# Fitting a minibinder to a tryptophan-rich oxidoreductase site

A tryptophan on one of the target's helices lies against four phenylalanines of the starting design, a 65-residue minibinder with three helices. The target is a bacterial NADP-dependent oxidoreductase domain-containing protein. All structures here, and all verdicts on whether binding rises, falls or holds, are computed rather than measured.

Target: MEKRRLGNSDMEITRIGLGAWAIGGSWRWGWGPQDERDSIATIHKALDMGINWIDTAPAYGLGVSEEVIGKALKERSDRPYIFTKCGIIWDEAGNARQYISRKTILKEIDESLQRLKVDVIDLYQIHWPTPDDRIEEAWETLAELKEKGKVRYIGVSNFSVAQMERAARIAPITSLQPPYSLLRREIEKEILPYCAEHGIGVIVYSPMGSGLLTGKMTRERIARLPDDDWRRNSDEFNEPRLSRNLALVEILKEIAERHGCTPGEVAIAWVLRHPAVTGAIVGMRRPDQVDGVIHAPEVSLDEDDISRLERFLTENP

Starting binder: DEENSPVLSPAQLSMMIFFGINFGKGNKDAFEFVKAFFKDDESDEEAVKRFWKFYKEFMDFDDDE

In silico complex, binder last:
């Protein structure tokens, strides 16, 4: 599988990484039933197929995602790069908030090392820059953790250019994790140029538009959704956005057929075509989902494919 | 007790992560969307089951159930 160096690090990562946000849920914690055996099998299959990095966070199942990863890797001799995050904390009842500070980060890192069962984290990321006035304090804390050898590299997620500039004055930034897909192109304007200019690696999340771009969304499935206040207020399920998104999916299906791949793989290949993007984080919670995305790095979108998508997006904003 | 972001239950946090990541909504829109999802006479477990039913129907995730 093709690999690229992440920013100023020595890490050569595959173009696809396992996103662990759906690993290890339960009804009590909001994700619904998830068999831990399926989660472990998914991690093992991703590694067997050549994926060499996992992106997780304490917030994913309030520590459960990290614990499951630790269990899955205990029996393996091949160790992927492990990326995790700080900046979402919770009380004993599980009530959570976005919060960064020196004190909370120093506690969070030790808890993550414990749950993951590792002595060192390969990339440690601020999940959200909240509160804004503590960004410098938080970043300085991450730089200290790197100096002490608890983490190898430090990055940010969901930061603006202005926020990255503030962090960069204190210590170099290895990576940014921003959202990017055919449905969310905002990072192209300022963020991707900034990262390219300053050698910051980019690992994007939600490259398939939260499943909307998989090709499994049909008018028949939408007709089965409840018609309640929640649905009526969701742009995605109402005109004009509904017809626009379904039309985009049809274009993805046609391109996918020509390439012998899935619509989701076309969507992932599109984000990977951008020269500033190092890798895409893809959520997987069952082994069969690995098969549906694993070929995305091999999809070569030609000029006609890209021009067709660009014209559609321009004509239907 | 800093007021830098809303305090979320475990169910609300999971939905915030889903909507913030999965539907392209910004933080404020995702918070309002999640708040509107939960009904006053509904437990978190009931809301999660209703969300999971929607999630499967919308996202076409196949479970062994």
């Amino acid at each position: 599988m093709e690999k690229r160096r992440l920013g100023n690090s020595d890490m050569e990562i595959t173009r696809i990484g396992l996103g662990a946000w759906a690993i290890g849920g339960s009804w009590r914690w909001g994700w619904g039933p998830q068999d831990e055996r399926d989660s472990i099998a998914t991690i093992h299959k991703a590694l067997d197929m050549g994926i060499n990095w996992i992106d997780t966070a304490p917030a994913y199942g309030l520590g459960v995602s990290e614990e499951v990863i630790g269990k899955a890797l205990k029996e393996r001799s091949d160790r992927p790069y492990i990326f995790t995050k700080c900046g979402i904390i919770w009380d004993e009842a599980g009530n959570a908030r976005q919060y960064i500070s020196r004190k909370t980060i120093l506690k969070e890192i030790d808890e993550s090392l414990q749950r993951l069962k590792v002595d060192v984290i390969d990339l440690y990321q601020i999940h959200w820059p909240t509160p804004d006035d503590r960004i410098e304090e938080a970043w300085e804390t991450l730089a200290e953790l790197k100096e002490k050898g608890k983490v190898r590299y430090i990055g940010v997620s969901n930061f603006s250019v202005a926020q990255m500039e503030r962090a960069a004055r204190i210590a170099p930034i290895t990576s940014l994790q921003p959202p990017y897909s055919l449905l969310r192109r905002e990072i192209e304007k300022e963020i991707l140029p900034y990262c390219a200019e300053h050698g910051i690696g980019v690992i994007v999340y939600s490259p398939m538009g939260s499943g909307l771009l998989t090709g499994k969304m049909t008018r028949e499935r939408i007709a089965r959704l409840p018609d309640d206040d929640w649905r009526r207020n969701s742009d995605e399920f109402n005109e004009p956005r509904l017809s626009r998104n379904l039309a985009l999916v049809e274009i993805l299906k046609e391109i996918a057929e020509r390439h012998g791949c899935t619509p989701g793989e076309v969507a992932i290949a599109w984000v990977l075509r951008h020269p500033a993007v190092t890798g895409a984080i893809v959520g997987m919670r069952r082994p069969d989902q690995v098969d549906g995305v694993i070929h995305a790095p091999e999809v070569s979108l030609d000029e006609d494919d890209i021009s067709r998508l660009e014209r559609f997006l321009t004509e239907n904003p | 007790d800093e007021e830098n972001s809303p305090v979320l239950s475990p169910a609300q946090l999971s939905m915030m992560i889903f909507f913030g990541i999965n539907f392209g909504k910004g933080n404020k829109d995702a918070f309002e969307f999640v708040k509107a999802f939960f009904k006053d006479d509904e437990s978190d477990e009931e809301a999660v089951k209703r969300f999971w039913k929607f999630y499967k129907e919308f996202m076409d995730f196949d479970d062994d159930e």

That tryptophan is the target's Trp230. Each trial mutates the incumbent, the best design so far.

## The flanking loops and third helix

Is the L8Y/K49I/Y55I/D62W version predicted to be a better binder than the incumbent? Binder Leu8 pairs its backbone with target Ala96, and Lys49 has no lasting partner. Binder Tyr55 and Asp62 graze target Trp21 and Arg286, respectively.

No, it is predicted to be poorer. Tyr8 keeps the backbone bond and Trp62 lies against target Trp31 and Arg285, but neither isoleucine engages. Binder Ser5 trades its hydrogen bond to target Gln98 for one to Arg97. These contacts reveal no clear culprit.

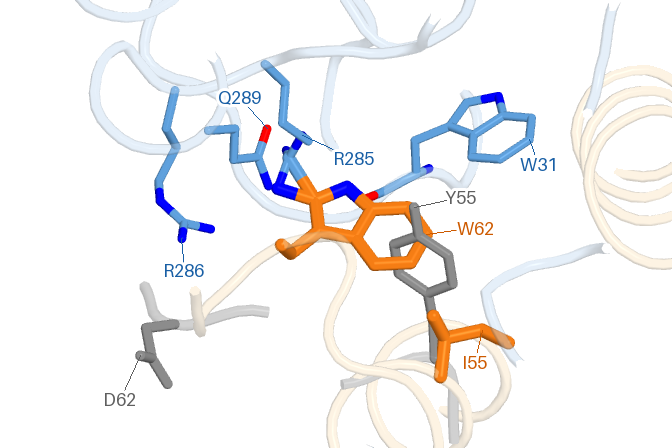
D62W and Y55I near target Trp31, Arg285 and Arg286 (blue), with old side chains gray, new ones orange and the old binder overlaid on the new pose. Throughout, dashed lines are the polar contacts of just the one model drawn; some don't hold up in repeat predictions, and the text doesn't count them.

Does E2D/S5T/W52E/F61G tend to improve or spoil modelled binding? In the binder, Glu2 is free, Ser5 hydrogen-bonds to target Gln98, Trp52 covers target Trp31, Gly32, Pro33 and Arg285, and Phe61 meets target Gln289.

It seems to do neither in the prediction. Glu52 keeps only Pro33, while Thr5 loses the hydrogen bond but reaches target Thr130. The binder shifts, and new contacts, including a bond from its Gly24 to target Arg184, may compensate.

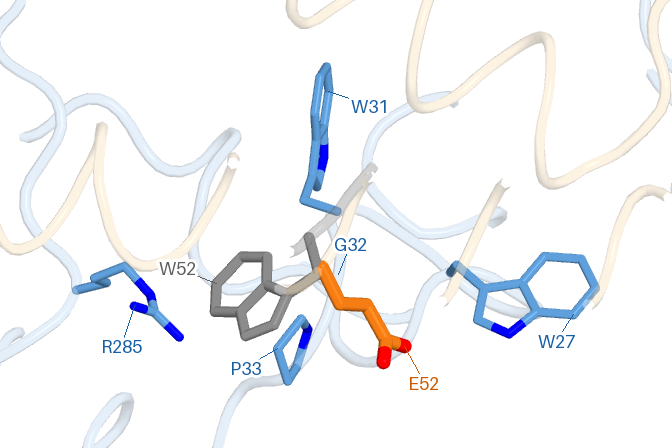
W52E beside target Trp31, Pro33 and Arg285.

Is weaker binding predicted for P10Q/F58W/F61L/D62W? Binder Pro10 rests on target Trp29, Leu62 and Gly94, and binder Phe58 on target Leu212, Met217, Leu225 and Phe237. Phe61 and Asp62 sit by target Gln289 and Arg286.

Yes, weaker binding is predicted. The binder moves, Gln10 leaves Trp29 while bonding to Gly94, and Trp58 loses both leucines. Poorer hydrophobic packing is plausible, though no mutation is isolated.

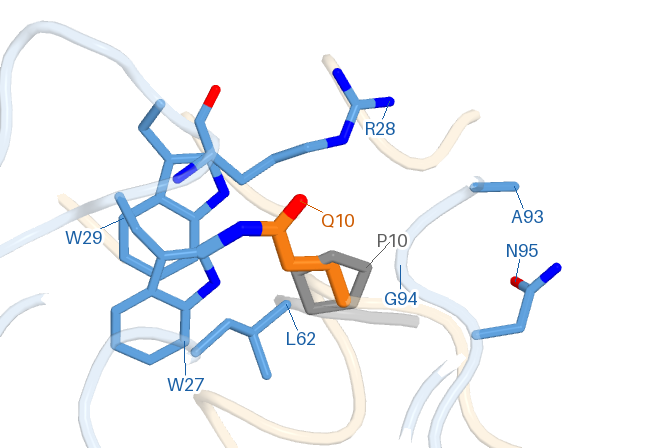
P10Q among target Arg28, Trp29, Leu62 and Gly94.

## The first helix and its neighbours

Is computed binding enhanced by I17M/V48S/M59N? Binder Ile17 sits against target Trp31, Ala59 and Tyr60. Binder Val48 brushes Trp31, and Met59 lies on target Ser210 and Gly211.

No, predicted binding is diminished. Met17 keeps the same partners and Ser48 finds target Gly30, but Asn59 only skims the surface. Its shorter, polar side chain may be unable to replace methionine's packing.

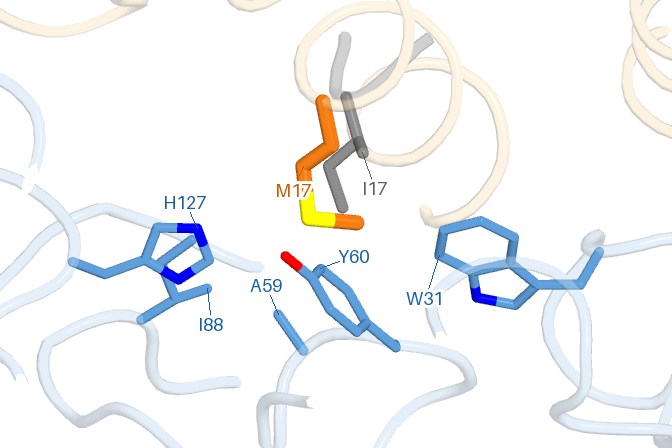
I17M beside target Trp31, Ala59 and Tyr60.

Is the effect of S9L/S14V on predicted affinity positive, negative or null? Binder Ser9 grazes target Gly94 and Asn95, while Ser14 hydrogen-bonds to the backbone of target Trp29.

The computed effect is negative. Leu9 finds almost nothing to bury itself against. Val14 touches target Gly30 and Trp31, but it has no hydroxyl, and the lost hydrogen bond may be the cost.

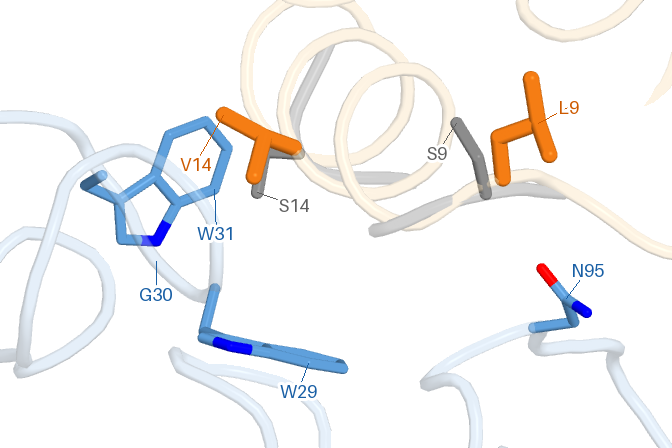
S14V and S9L with target Trp29, Gly30, Trp31 and Asn95.

Is I21A/V48G/F54Q predicted to bind less well than the incumbent? Binder Ile21 leans on target Tyr205 and Ser206, Val48 brushes target Trp31, and Phe54 sits among target Leu225, Trp230 and Phe237.

No, it is predicted to bind better, and it replaces the starting design as incumbent. Gln54 hydrogen-bonds to the target backbone at Asp228 and Trp230. Ala21 meets target Trp21 and bonds through its backbone to Ser206, as do binder Gly20 and Asn22, while Gly48 is free. An amide may suit the exposed backbone, and alanine may let the helix settle closer, but their effects cannot be separated.

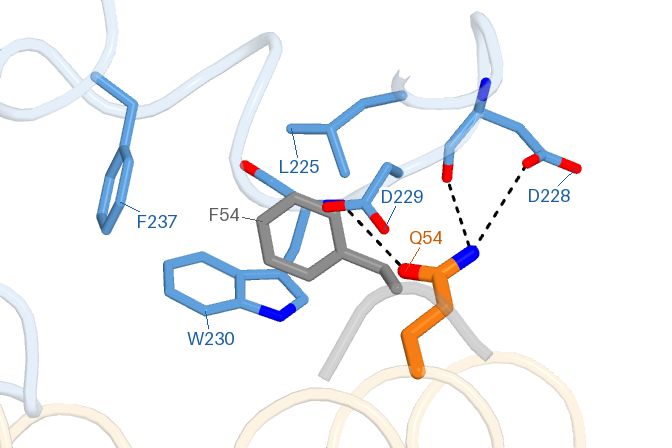
F54Q beside target Asp228, Asp229 and Trp230.

Is L8F/P10W/F18I/W52Q expected to be a better binder than this incumbent? Binder Leu8 bonds to target Ala96, Pro10 touches target Trp29 and Gly94, and Phe18 spans target Trp21 and Trp230. Binder Trp52 covers target Trp31 through Pro33 and Arg285.

No, it is modelled as poorer. Phe8 keeps the backbone bond and Trp10 reaches target Trp27, but Ile18 loses both tryptophans and Gln52 moves to target Ser26 and Trp27. Lost aromatic packing probably contributes.

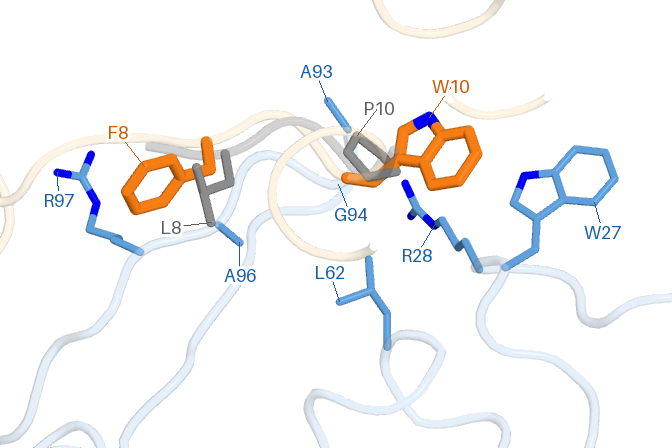
P10W and L8F near target Trp27, Leu62, Gly94 and Ala96.

Does S14M/A21I/N22D/K25D tend to improve or spoil computed binding? Binder Ser14 bonds to target Gly30, Ala21 and Asn22 both contact target Trp21 and Ser206, and Lys25 lies near the like charge of target Arg184.

Neither, by the prediction. In a shifted pose, Met14 rests on target Trp31, Ile21 grazes target Trp128, and Asp22 bonds to target Gln98. Asp25 is free, so relief of repulsion may offset the lost bonds.

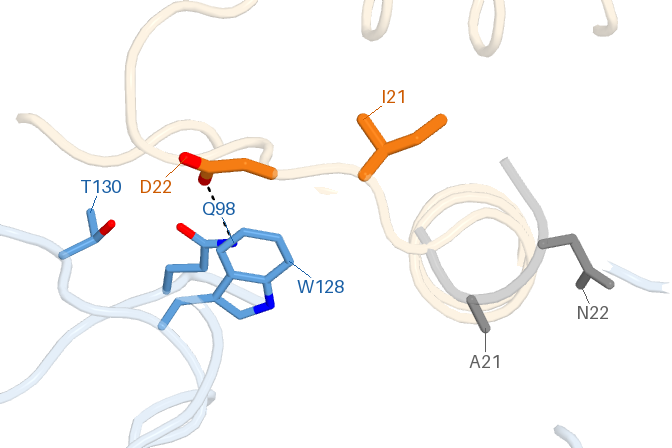
N22D and A21I near target Gln98, Trp128 and Thr130, with the old binder overlaid on the new pose.

Would P10I/N27D be expected to bind less well? Binder Pro10 touches target Trp29 and Gly94, while Asn27 bonds to target Gln98 and leans on Trp128.

No, comparable binding is expected. The binder repositions, and Ile10 adds target Trp27 and Leu62 while Asp27 disengages. The gain and loss may cancel.

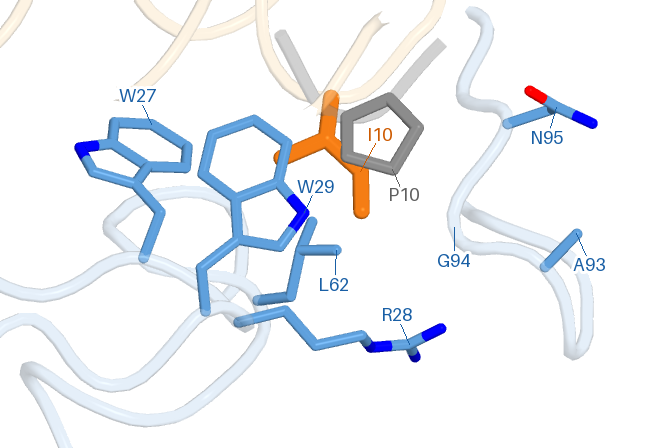
P10I among target Trp27, Trp29, Leu62 and Gly94.

Is modelled binding enhanced by G20V/D44W? Binder Gly20 bonds through its backbone to target Ser206, and binder Asp44 has no regular partner.

No, predicted binding is essentially unaltered. Val20 keeps the bond and adds target Trp128 and Tyr205, and Trp44 reaches target Trp29. However, binder Phe18, Asn22 and Tyr55 lose their packing against target Trp21, perhaps erasing the benefit.

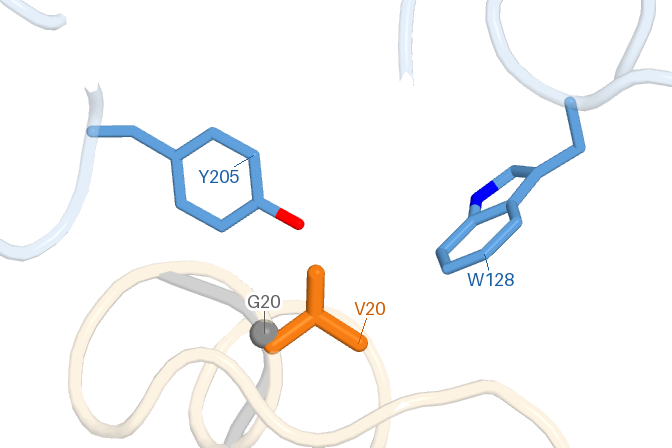
G20V beside target Trp128 and Tyr205.

## The N-terminal loop and second helix

Is the effect of S5N/F33M on predicted affinity positive, negative or null? Binder Ser5 bonds to the backbone of target Gln98, and Phe33 lies on target Trp230, Asn233 and Ser234.

The computed effect is positive, and both mutations are carried forward. Asn5 keeps the bond and also reaches target Thr130, whereas Met33 makes no lasting contact. The longer reach may help, but Thr5 also touched Thr130 without a net gain, so the explanation is incomplete.

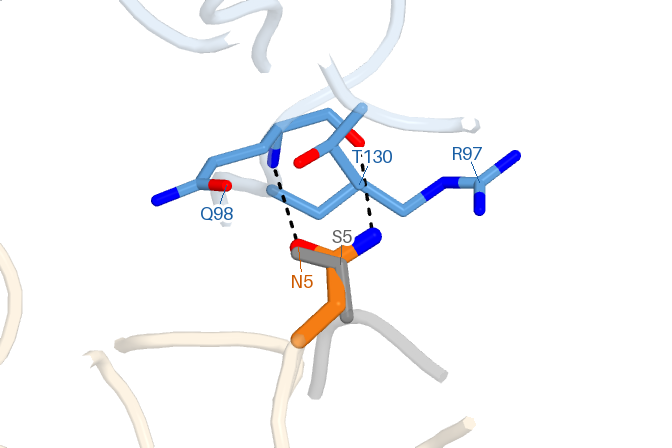
S5N beside target Arg97, Gln98 and Thr130.

Is G20N/N22A/E32K predicted to bind less well than the incumbent? Binder Gly20 now bonds to target Arg184, Asn22 bonds to target Ser206 and Ser210, and binder Glu32 is free.

No, it is predicted to bind about as well, and the incumbent stays. Asn20 meets target Trp128, Lys32 remains free, and Ala22 pairs backbones with Ser210. That bond needs no side chain, which may make the amide at binder position 22 dispensable.

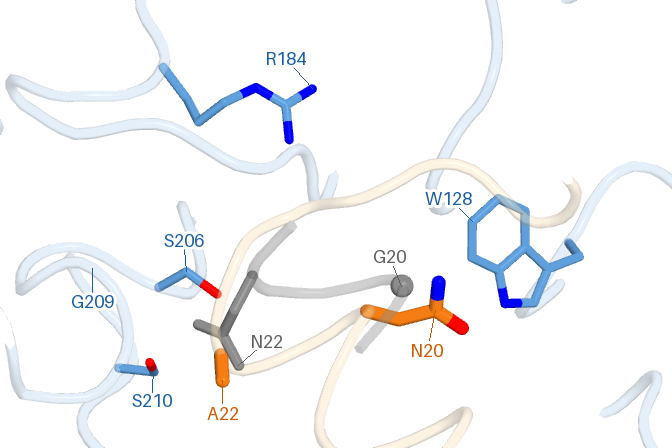
N22A and G20N near target Trp128, Arg184, Ser206 and Ser210.

## Around the target's Trp21

Is N22A/F23L/F37Y/W52H modelled as a better binder than the incumbent? Binder Asn22 bonds to target Ser206 and Ser210, and Phe23 touches target Ser210, Trp230, Glu236 and Phe237. Binder Phe37 rests on Trp230, while Trp52 covers target Trp21, Ala22 and Trp31 through Pro33.

Yes, it is predicted to be better, and all four mutations are kept. Binder Ala22 meets target Trp21 and bonds to Ser210, while Leu23 and Tyr37 both retain Trp230. His52 settles against target Ser26, Trp29 and Gly30, bonding to Trp29's backbone. A small polar ring may suit this loop, although the credit belongs to the set.

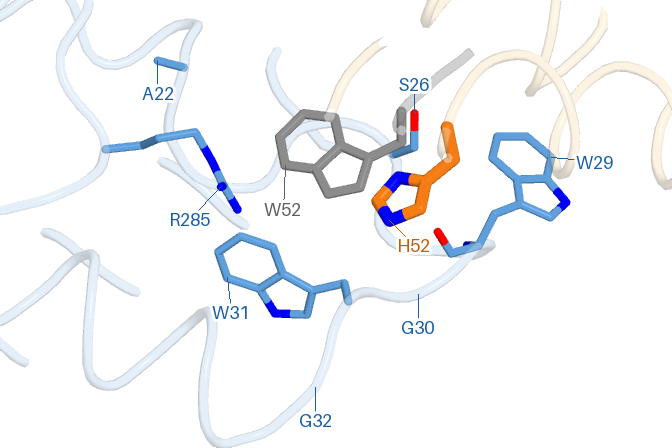
W52H among target Ser26, Trp29, Gly30 and Trp31.

Does A21P/Y55M/K56R tend to improve or spoil modelled binding? Binder Ala21 contacts target Trp21 and Ser206, Tyr55 bonds to the backbone of target Ala22, and Lys56 forms a salt bridge with target Asp35, near Arg285.

It tends to spoil predicted binding. Pro21 and Arg56 keep their predecessors' contacts, but Met55 lies on target Trp31 without the hydrogen bond. Losing tyrosine's hydroxyl may matter, as may placing proline in a helix.

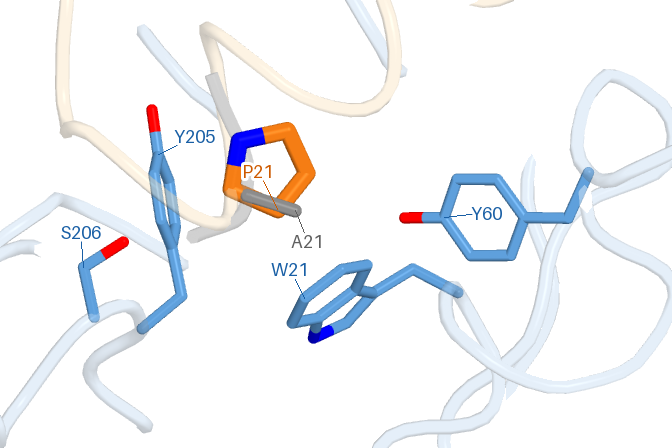
A21P beside target Trp21, Tyr205 and Ser206.

## The whole interface

The best design carries S5N/I21A/N22A/F23L/F33M/F37Y/V48G/W52H/F54Q and is predicted to bind far better than the start.

Its sequence: DEENNPVLSPAQLSMMIFFGAALGKGNKDAFEMVKAYFKDDESDEEAGKRFHKQYKEFMDFDDDE

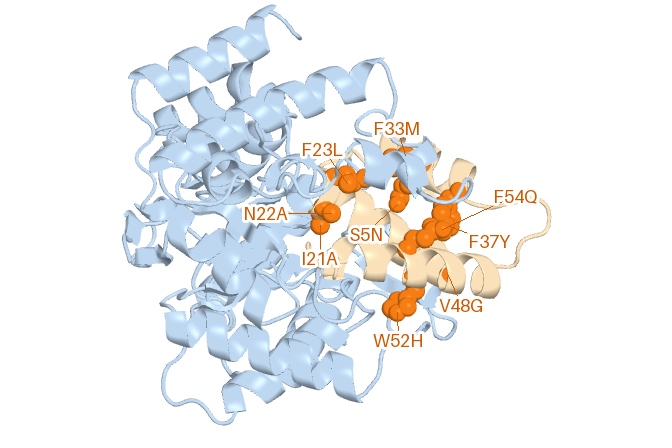
The final complex, with the target pale blue, the binder pale orange and mutated side chains as orange spheres.

The predictions favor hydrophobic cover for target Trp230, supplied by binder Phe18, Phe19, Leu23, Tyr37, Phe51 and Phe58. Small residues at binder positions 21 and 22 accompany backbone bonds to target Ser206 and Ser210, although larger ones are tolerated in a shifted pose.

Where the target offers hydrogen-bond partners, the favored designs answer with polar groups: binder Asn5, Ser14, His52, Gln54 and Tyr55. On the third helix, Arg50 and Lys56 pair with target aspartates, and Glu57 and Asp60 with target arginines.

Because every trial combines mutations, the cautions are tentative. The predictions disfavor sets that remove the ring at binder position 18, replace Tyr55, shorten Met59 to asparagine, or introduce Gln10, Trp10, Val14, Pro21 or Trp62. Adding hydrophobic bulk at positions 10, 20 and 44 brings no predicted gain in the combinations tried.